User: A methionine sits among leucines near the end of the target, an HTH luxR-type domain-containing protein from Actinomycetes. How does a nanobody meet that site?

Target: MHQSPGAAARSSRPAQSSRPALSSRERQILRHLAEGCTYAGTARRIGISVHTVDGYLRRIRAKTGVHTQAELIRLALMLGL

Starting nanobody: EVQLQESGGGLVQAGGSLRLSCAASGSTSSIVLRGWYRQAPGKQREVVAVINNGGRIYYVDSVKGRFTISRDNAKNTVYLQMNSLKPEDTAVYYCNVVRLNDKLYWEWGKGTLVTVSS

Predicted starting complex, target first:
Amino acid sequence: MHQSPGAAARSSRPAQSSRPALSSRERQILRHLAEGCTYAGTARRIGISVHTVDGYLRRIRAKTGVHTQAELIRLALMLGL
Amino acid sequence: EVQLQESGGGLVQAGGSLRLSCAASGSTSSIVLRGWYRQAPGKQREVVAVINNGGRIYYVDSVKGRFTISRDNAKNTVYLQMNSLKPEDTAVYYCNVVRLNDKLYWEWGKGTLVTVSS
């Protein structure tokens, strides 16, 4: 690690532990969507609110760069979830 | 750990073609999805094309019929052939792999700039 002002302030490549990963809950939500569950159905199966499901989905979209529901379902299917 | 090396970006006139390459090295046996994303100035990173181990492919609608993703498993390399390029395709293109270990990890290359002039 080296210290720099300005544009060269970025240190060495970030540690692998800081890279985006889907949590176990985020994977669970994607799996339910791939199974054809609605957001409300997913919330009921997991035991959380629809607002909380929406929060997880925003995080999944930010991590994966996949934004529409159809794309999320496609992603889940391609990952074999 | 996986290292990703992109190449093939550059400046091209509209209607032209480029081929991007991304070589993966390191612990590549856990990779379950490979692909290309792009980020234009002031926009969110978006999926362009992805291919899984079974060979299924997804393209975003805006590139269908113009871009082709392919892979060479012996070289751990994924390619993006980009034809009929438009100024709207101008972006930094990122190679991506998804690894499955204890979690699903999204691992990103440094990006290669594609500029399409009118």
């Amino acid at each position: 690690m080296h210290q720099s002002p300005g544009a060269a302030a970025r240190s060495s490549r970030p540690a692998q532990s800081s890279r985006p990963a889907l949590s176990s809950r985020e994977r669970q939500i994607l799996r339910h969507l791939a199974e054809g569950c609605t957001y409300a159905g997913t919330a009921r199966r997991i035991g959380i609110s629809v607002h909380t499901v929406d929060g997880y989905l925003r995080r999944i979209r930010a991590k994966t760069g996949v934004h529409t529901q159809a794309e999320l379902i496609r992603l889940a299917l391609m990952l074999g979830l | 750990e996986v290292q990703l090396q992109e190449s093939g970006g550059g400046l091209v006139q509209a209607g032209g073609s480029l081929r991007l390459s991304c070589a993966a090295s390191g612990s590549t046996s856990s990779i379950v999805l490979r692909g290309w994303y792009r980020q234009a100035p002031g926009k969110q990173r978006e999926v362009v094309a992805v291919i899984n181990n079974g060979g299924r492919i997804y393209y975003v609608d805006s590139v269908k019929g113009r871009f082709t993703i392919s892979r060479d498993n012996a070289k751990n390399t994924v390619y993006l052939q980009m034809n009929s390029l438009k100024p709207e395709d101008t972006a930094v293109y990122y190679c991506n792999v998804v690894r499955l270990n204890d979690k699903l990890y999204w691992e990103w290359g440094k990006g290669t700039l594609v500029t399409v002039s009118s």

Advisor: Numbering sequentially along each chain, the methionine is the target's Met78, beside Leu75 and Leu79. The nanobody's CDR1 and CDR2 rest on that helix, its CDR3 pairs backbones with the target's loop at Pro20 and Leu22, and its framework meets Thr64 to His67. All structures and outcomes here are computed, and no affinity is measured. The starting nanobody is the first running best.

User: What about Leu33Ile with Tyr105Glu? Leu33 in CDR1 touches the target's Met78 and Leu79, and Tyr105 in CDR3 its Arg19 and Ala21.

Advisor: By the model, this mutant is much less likely to bind. It has no reliable placement, so neither mutation can be blamed alone.

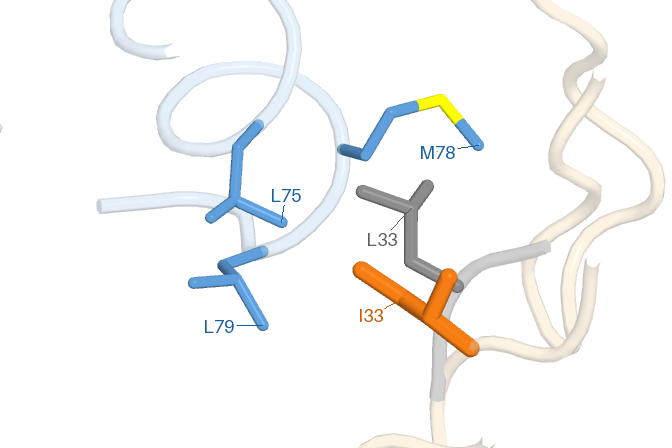
Leu33Ile beside Leu75, Met78 and Leu79, with the old side chain gray, the new one orange and target residues blue. Dashes in these pictures mark polar contacts in a single prediction; the discussion ignores those that don't recur across predictions.

User: Suppose Tyr105Glu comes with Val32Phe and Tyr58Ile. Val32 grazes the target's Leu79, while Tyr58 in CDR2 hydrogen-bonds to its Glu71 and lies against Arg74.

Advisor: Binding is again predicted to be far less likely, and the arrangement is uncertain. Isoleucine lacks tyrosine's flat ring and hydroxyl, which may contribute.

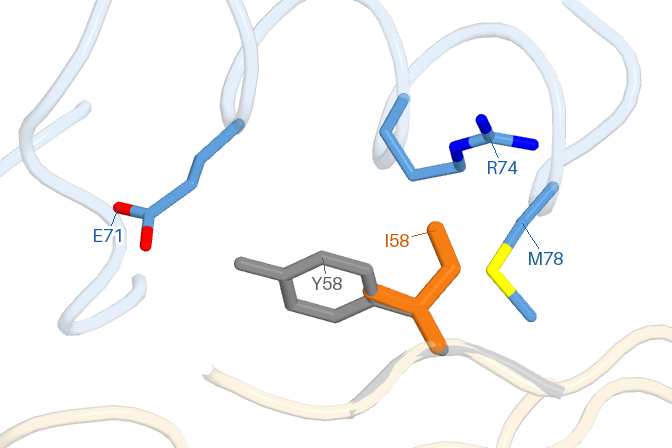
Tyr58Ile overlaid on the earlier pose, near the target's Glu71, Arg74 and Met78.

User: And Leu33Arg with Tyr58Arg, replacing those contacts with the target's Met78, Leu79, Glu71 and Arg74?

Advisor: The model finds it much less likely to bind and cannot settle on a complex. Positive charges facing a greasy patch and the target's Arg74 are plausible causes.

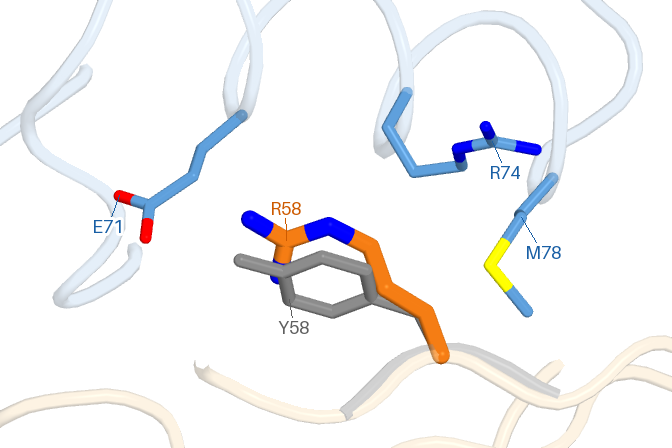
Tyr58Arg on the earlier pose, with the target's Glu71, Arg74 and Met78.

User: In CDR3, take Arg99Tyr, Leu100Gln and Lys103Gln. Arg99 is near the target's like-charged Arg19, Leu100 brushes Arg27, and Lys103 touches Ala21.

Advisor: It is about as likely to bind, by the model, so the running best stays. Tyr99 skims Arg19, Gln100 has no lasting contact and Gln103 still touches Ala21. The binder's Trp106 gains packing with Pro20, but its Val47 loses Gly65 and Val66, so small effects may cancel.

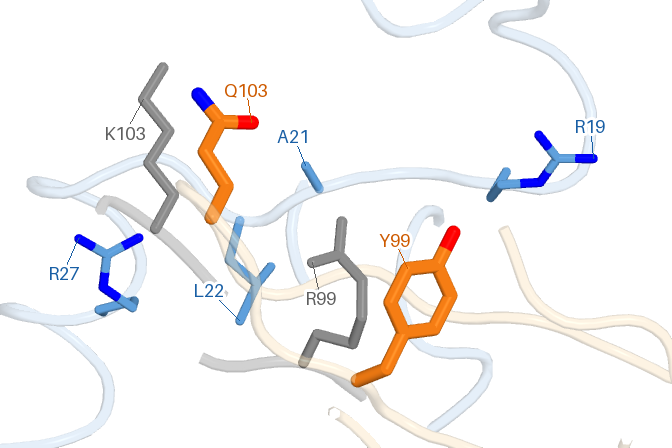
Lys103Gln and Arg99Tyr near the target's Arg19, Ala21, Leu22 and Arg27.

User: How about Val50Pro and Asn101Asp? Val50 in CDR2 rests on the target's Met78, and Asn101 in CDR3 has no stable partner.

Advisor: This mutant is more likely to bind, by the model, and both mutations enter the running best. Pro50 still meets Met78, Asp101 remains free, and the binder's Asn52 stops packing against Met78. The contacts do not explain the gain.

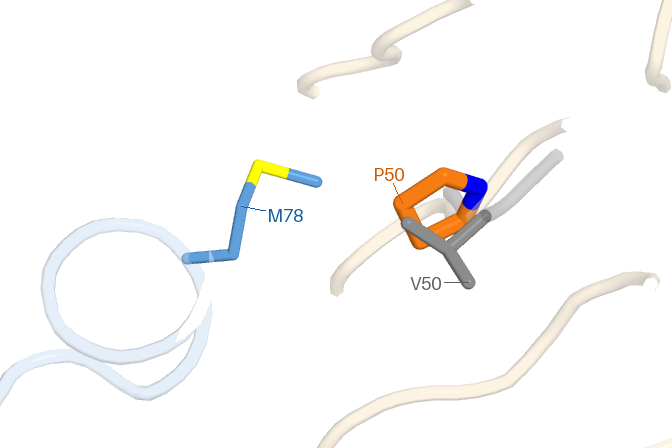
Val50Pro beside the target's Met78.

User: Now Arg56Asp, Trp106Thr and Glu107Trp. Arg56 in CDR2 here touches the target's Met78. In CDR3, Trp106 bonds to Pro20's backbone and lies among Leu22, Thr64 and Leu75, while Glu107 forms a salt bridge with Arg19.

Advisor: Predicted binding becomes far less likely, with no dependable pose. Threonine probably cannot fill tryptophan's space, and the charge pair is removed too.

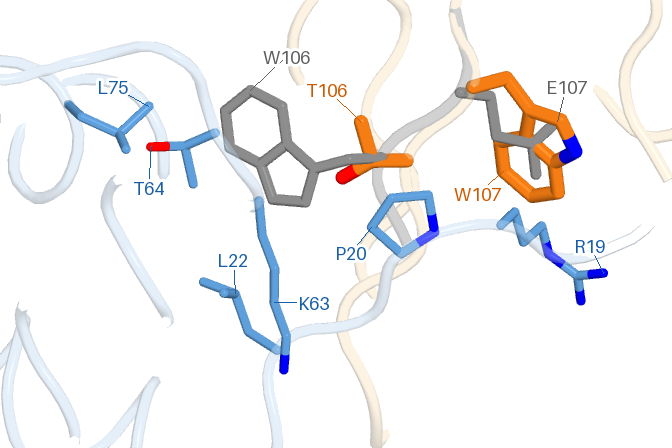
Trp106Thr and Glu107Trp on the earlier pose, among the target's Arg19, Pro20, Leu22, Thr64 and Leu75.

User: What of Asn52Lys, Tyr58Phe and Tyr105Phe? Asn52 hydrogen-bonds to the backbone of the target's Met78, Tyr58 now to Arg74, and Tyr105 touches Arg19 and Ala21.

Advisor: The model makes this one much less likely to bind. Lys52 keeps the bond and adds packing with Met78. Phe58 lies against Arg74 without a hydrogen bond, and Phe105 retains only Ala21. The missing hydroxyls or the added charge could be responsible.

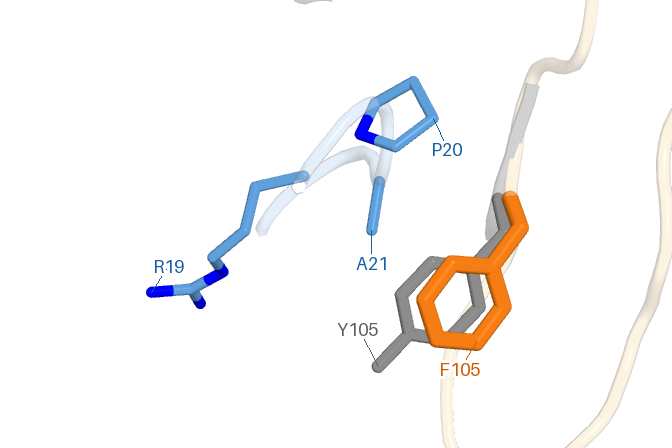
Tyr105Phe near the target's Arg19, Pro20 and Ala21.

User: Consider Leu100Glu with Leu104Trp. Leu100 grazes the target's Arg27, while Leu104 in CDR3 pairs backbones with Leu22 and touches Arg27 and Leu81.

Advisor: It is less likely to bind, by the model. Trp104 keeps those contacts and reaches Leu79, while Glu100 only skims Arg27. The double ring may fit awkwardly, or the glutamate may be the cost.

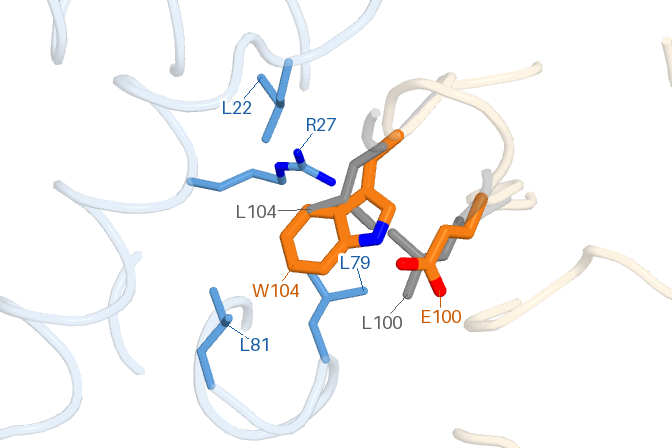
Leu104Trp and Leu100Glu near the target's Leu22, Arg27, Leu79 and Leu81.

User: And Leu104Tyr at that same spot, with Ile51Val? Ile51 in CDR2 hardly reaches the target's Met78.

Advisor: Binding is more likely in the model, and both mutations join the running best. Tyr104 keeps leucine's contacts and adds packing against Leu22 and Leu79, although the binder's Gln44 loses a hydrogen bond to His67. Val51 stays marginal, so the ring's wider coverage is the likelier explanation.

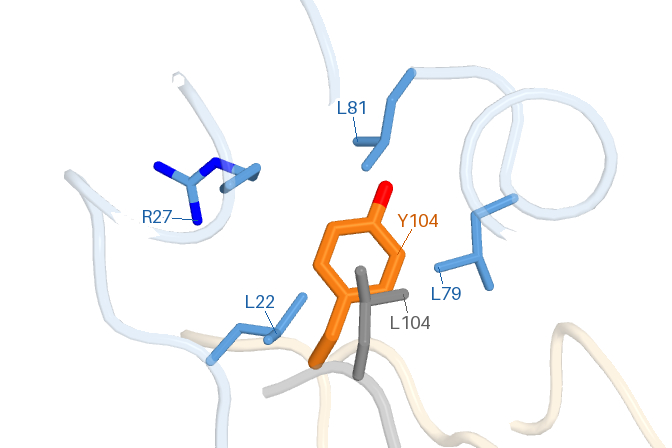
Leu104Tyr among the target's Leu22, Arg27, Leu79 and Leu81.

User: What if Val51Ile and Tyr104Leu reverse that, alongside Arg34Lys? Arg34 in CDR1 makes no persistent contact with the target.

Advisor: The mutant is predicted to be less likely to bind. Lys34 stays clear and Ile51 marginal, while Leu104 gives up packing with the target's Leu22 and Leu79, which probably matters most.

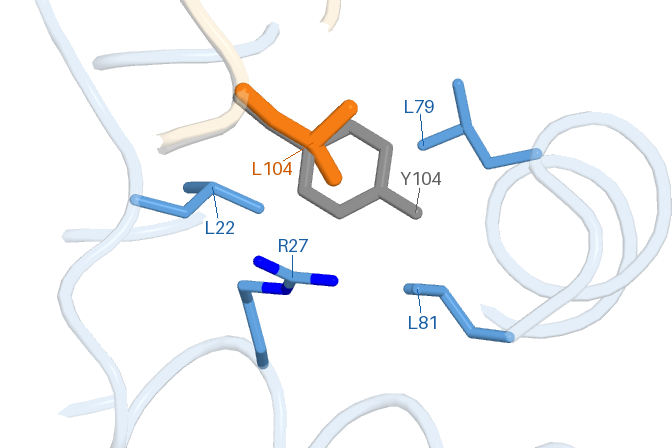
Tyr104Leu with the target's Leu22, Arg27, Leu79 and Leu81.

User: Take Tyr104Val with Tyr105Asn. Tyr104 covers the target's Leu22, Arg27, Leu79 and Leu81, and Tyr105 now touches just Ala21.

Advisor: By the model, binding is far less likely, and no clear pose emerges. Valine is probably too short to span those leucines, though Asn105 may share the blame.

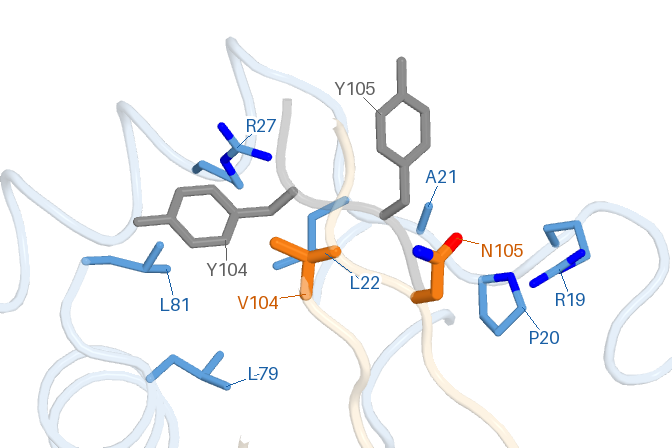
Tyr104Val and Tyr105Asn near the target's Arg19 to Leu22, Arg27, Leu79 and Leu81.

User: How does Tyr104Leu fare with Tyr58Glu? Besides the ring on that leucine patch, this replaces the one against the target's Arg74.

Advisor: It is much less likely to bind, by the model. Leu104 loses Leu79, and Glu58 touches Met78 instead of pairing with Arg74. The drop exceeds the previous one involving Leu104, suggesting that opposite charge is no substitute for Tyr58's ring.

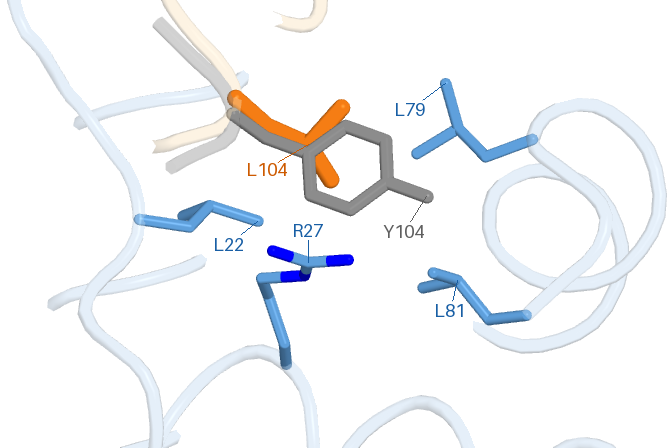
Tyr104Leu beside the target's Leu22, Arg27, Leu79 and Leu81.

User: What about Tyr58Gln, Tyr104Lys and Trp106Phe? These rings lie, respectively, on the target's Arg74, on the patch around Leu81, and among Pro20, Leu22, Thr64, Leu75 and Leu79.

Advisor: The model rates binding far less likely and leaves the placement unresolved. Losing so much aromatic surface is a plausible cause, but the mutations cannot be separated.

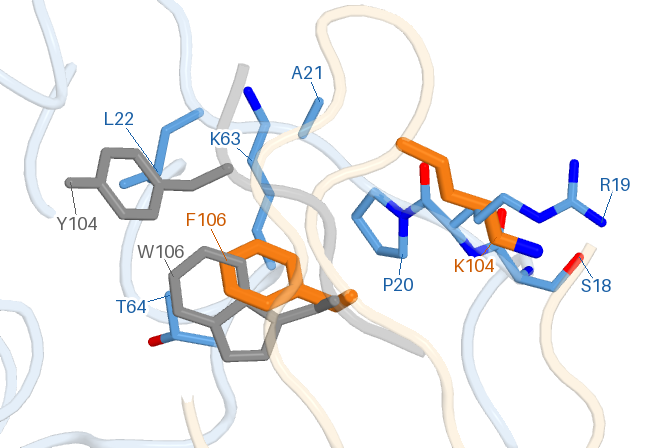
Trp106Phe and Tyr104Lys on the earlier pose, near the target's Ser18 to Leu22, Lys63 and Thr64.

User: And Val32Gly, Tyr104Arg and Tyr105Lys? Val32 brushes the target's Leu79, Tyr104 covers the leucines by Arg27, and Tyr105 meets Ala21.

Advisor: This mutant is much less likely to bind, by the model, with no trustworthy structure. The new positive charges may be repelled by the target's Arg19 and Arg27.

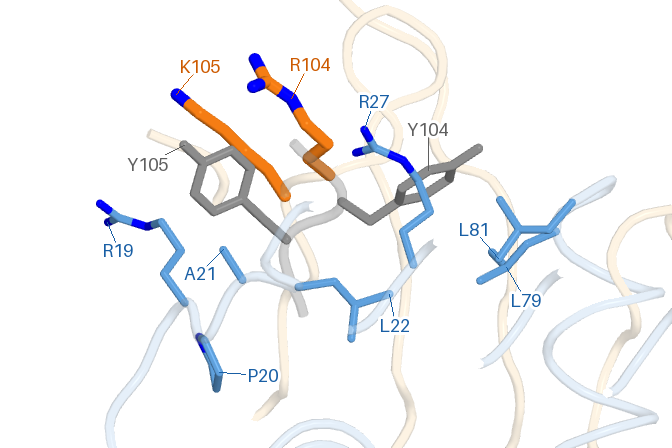
Tyr104Arg and Tyr105Lys on the earlier pose, near the target's Arg19, Ala21, Leu22, Arg27, Leu79 and Leu81.

User: Suppose Tyr58Pro joins Glu107Asp. Tyr58 rests on the target's Arg74, and Glu107 pairs with Arg19.

Advisor: Binding is predicted to be far less likely, and the complex is ill defined. Proline removes the aromatic ring and may distort the strand, while the shorter aspartate may reach Arg19 poorly.

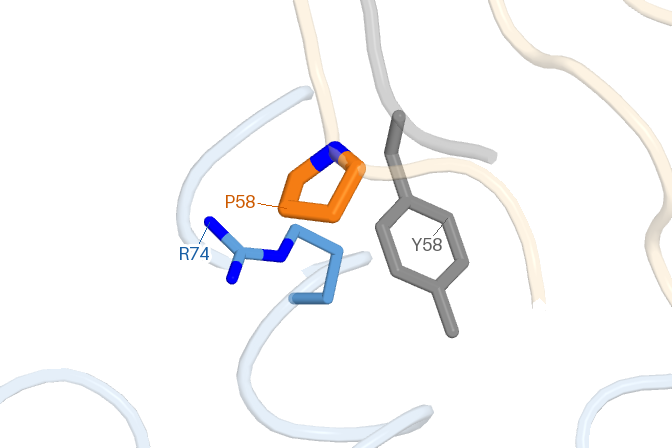
Tyr58Pro on the earlier pose, beside the target's Arg74.

User: What happens with Lys103Arg and Tyr104Leu? Lys103 touches the target's Ala21, and Tyr104 its Leu22, Arg27, Leu79 and Leu81.

Advisor: The model finds it less likely to bind. Arg103 keeps Ala21, but Leu104 again loses packing with Leu22 and Leu79. Elsewhere, the binder's Gln44 regains its bond to His67 and Arg56 leaves Met78. Since Val51 is retained, this supports tyrosine as the source of the earlier gain.

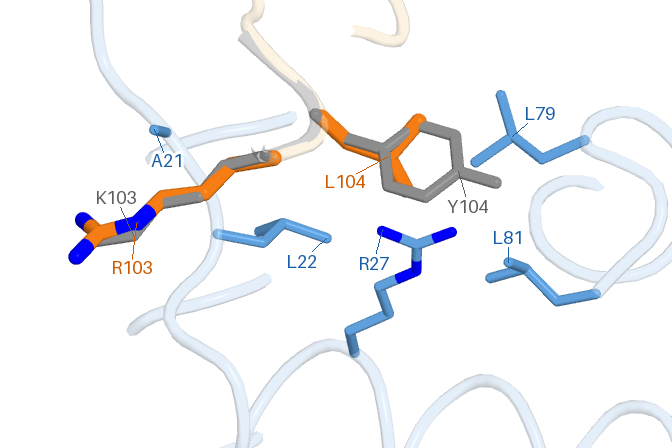
Tyr104Leu and Lys103Arg near the target's Ala21, Leu22, Arg27, Leu79 and Leu81.

User: Consider Pro50Met, Gly54Asp and Tyr105Val. Pro50 touches the target's Met78, Gly54 in CDR2 has no steady partner, and Tyr105 meets Ala21.

Advisor: It is more likely to bind, by the model, and becomes the running best with all three mutations. Met50 reaches Leu75 as well as Met78, Val105 shifts to Arg19, and Asp54 stays free. The binder's Tyr104 gains a hydrogen bond to Leu79's backbone, while Arg56 leaves Met78 and Arg99 moves away from Arg19. Fuller hydrophobic packing and less repulsion may both help, but no mutation is isolated.

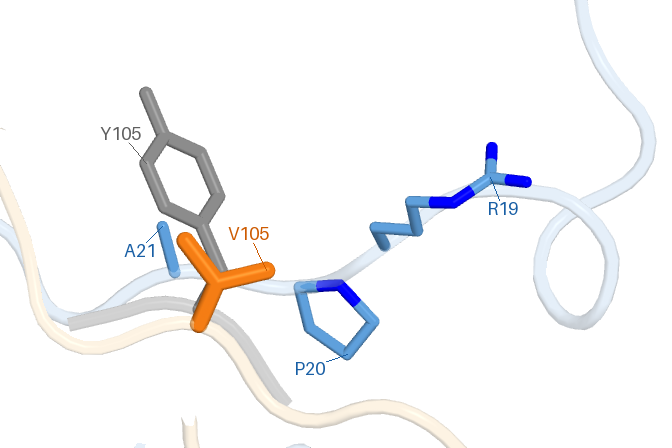
Tyr105Val near the target's Arg19, Pro20 and Ala21.

User: And Met50Gly with Val98Ala? Met50 lies on the target's Leu75 and Met78, and Val98 in CDR3 on Leu79.

Advisor: By the model, this mutant is much less likely to bind. Gly50 only grazes Met78 and Ala98 only Leu79. The binder's Val47 also loses Val66, though Val105 picks up Ala21. The smaller residues probably leave gaps over the helix.

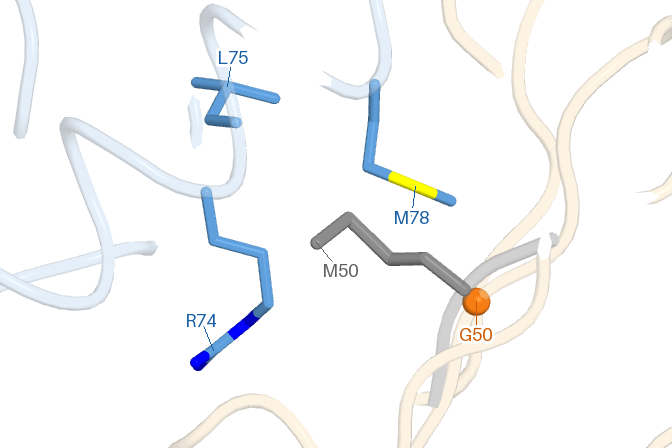
Met50Gly beside the target's Arg74, Leu75 and Met78.

User: Which design is best overall?

Advisor: The one carrying Val50Met, Ile51Val, Gly54Asp, Asn101Asp, Leu104Tyr and Tyr105Val. It is predicted to be far more likely to bind than the start, with a confidently modelled interface.

Final nanobody: EVQLQESGGGLVQAGGSLRLSCAASGSTSSIVLRGWYRQAPGKQREVVAMVNNDGRIYYVDSVKGRFTISRDNAKNTVYLQMNSLKPEDTAVYYCNVVRLDDKYVWEWGKGTLVTVSS

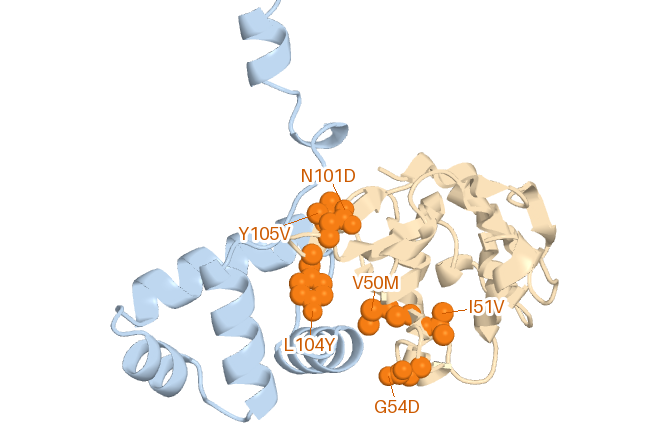
The final complex, with the target pale blue, the binder pale orange and side chains that differ from the start as orange spheres.

User: What does this target want from a binder?

Advisor: The predictions favor hydrophobic cover for the target's Leu75, Met78 and Leu79, supplied by the binder's Leu33, Met50 and Val98. In CDR3 they favor Tyr104 across the leucine patch and Trp106 between Leu22, Thr64 and Leu75, both also bonded to the target's loop through their backbones. Around this core, the favored design keeps Tyr58 against the target's Arg74, acidic Glu107 and Glu1 paired with Arg19, and framework hydrogen bonds from Tyr37 and Arg45 to Thr64 and His67. Position 105 can be as small as valine.

They disfavor shrinking the core side chains, replacing Tyr58 or Trp106, and putting positive charge at binder positions 33, 58, 104 or 105. Because every mutant combines several mutations, each preference remains an inference.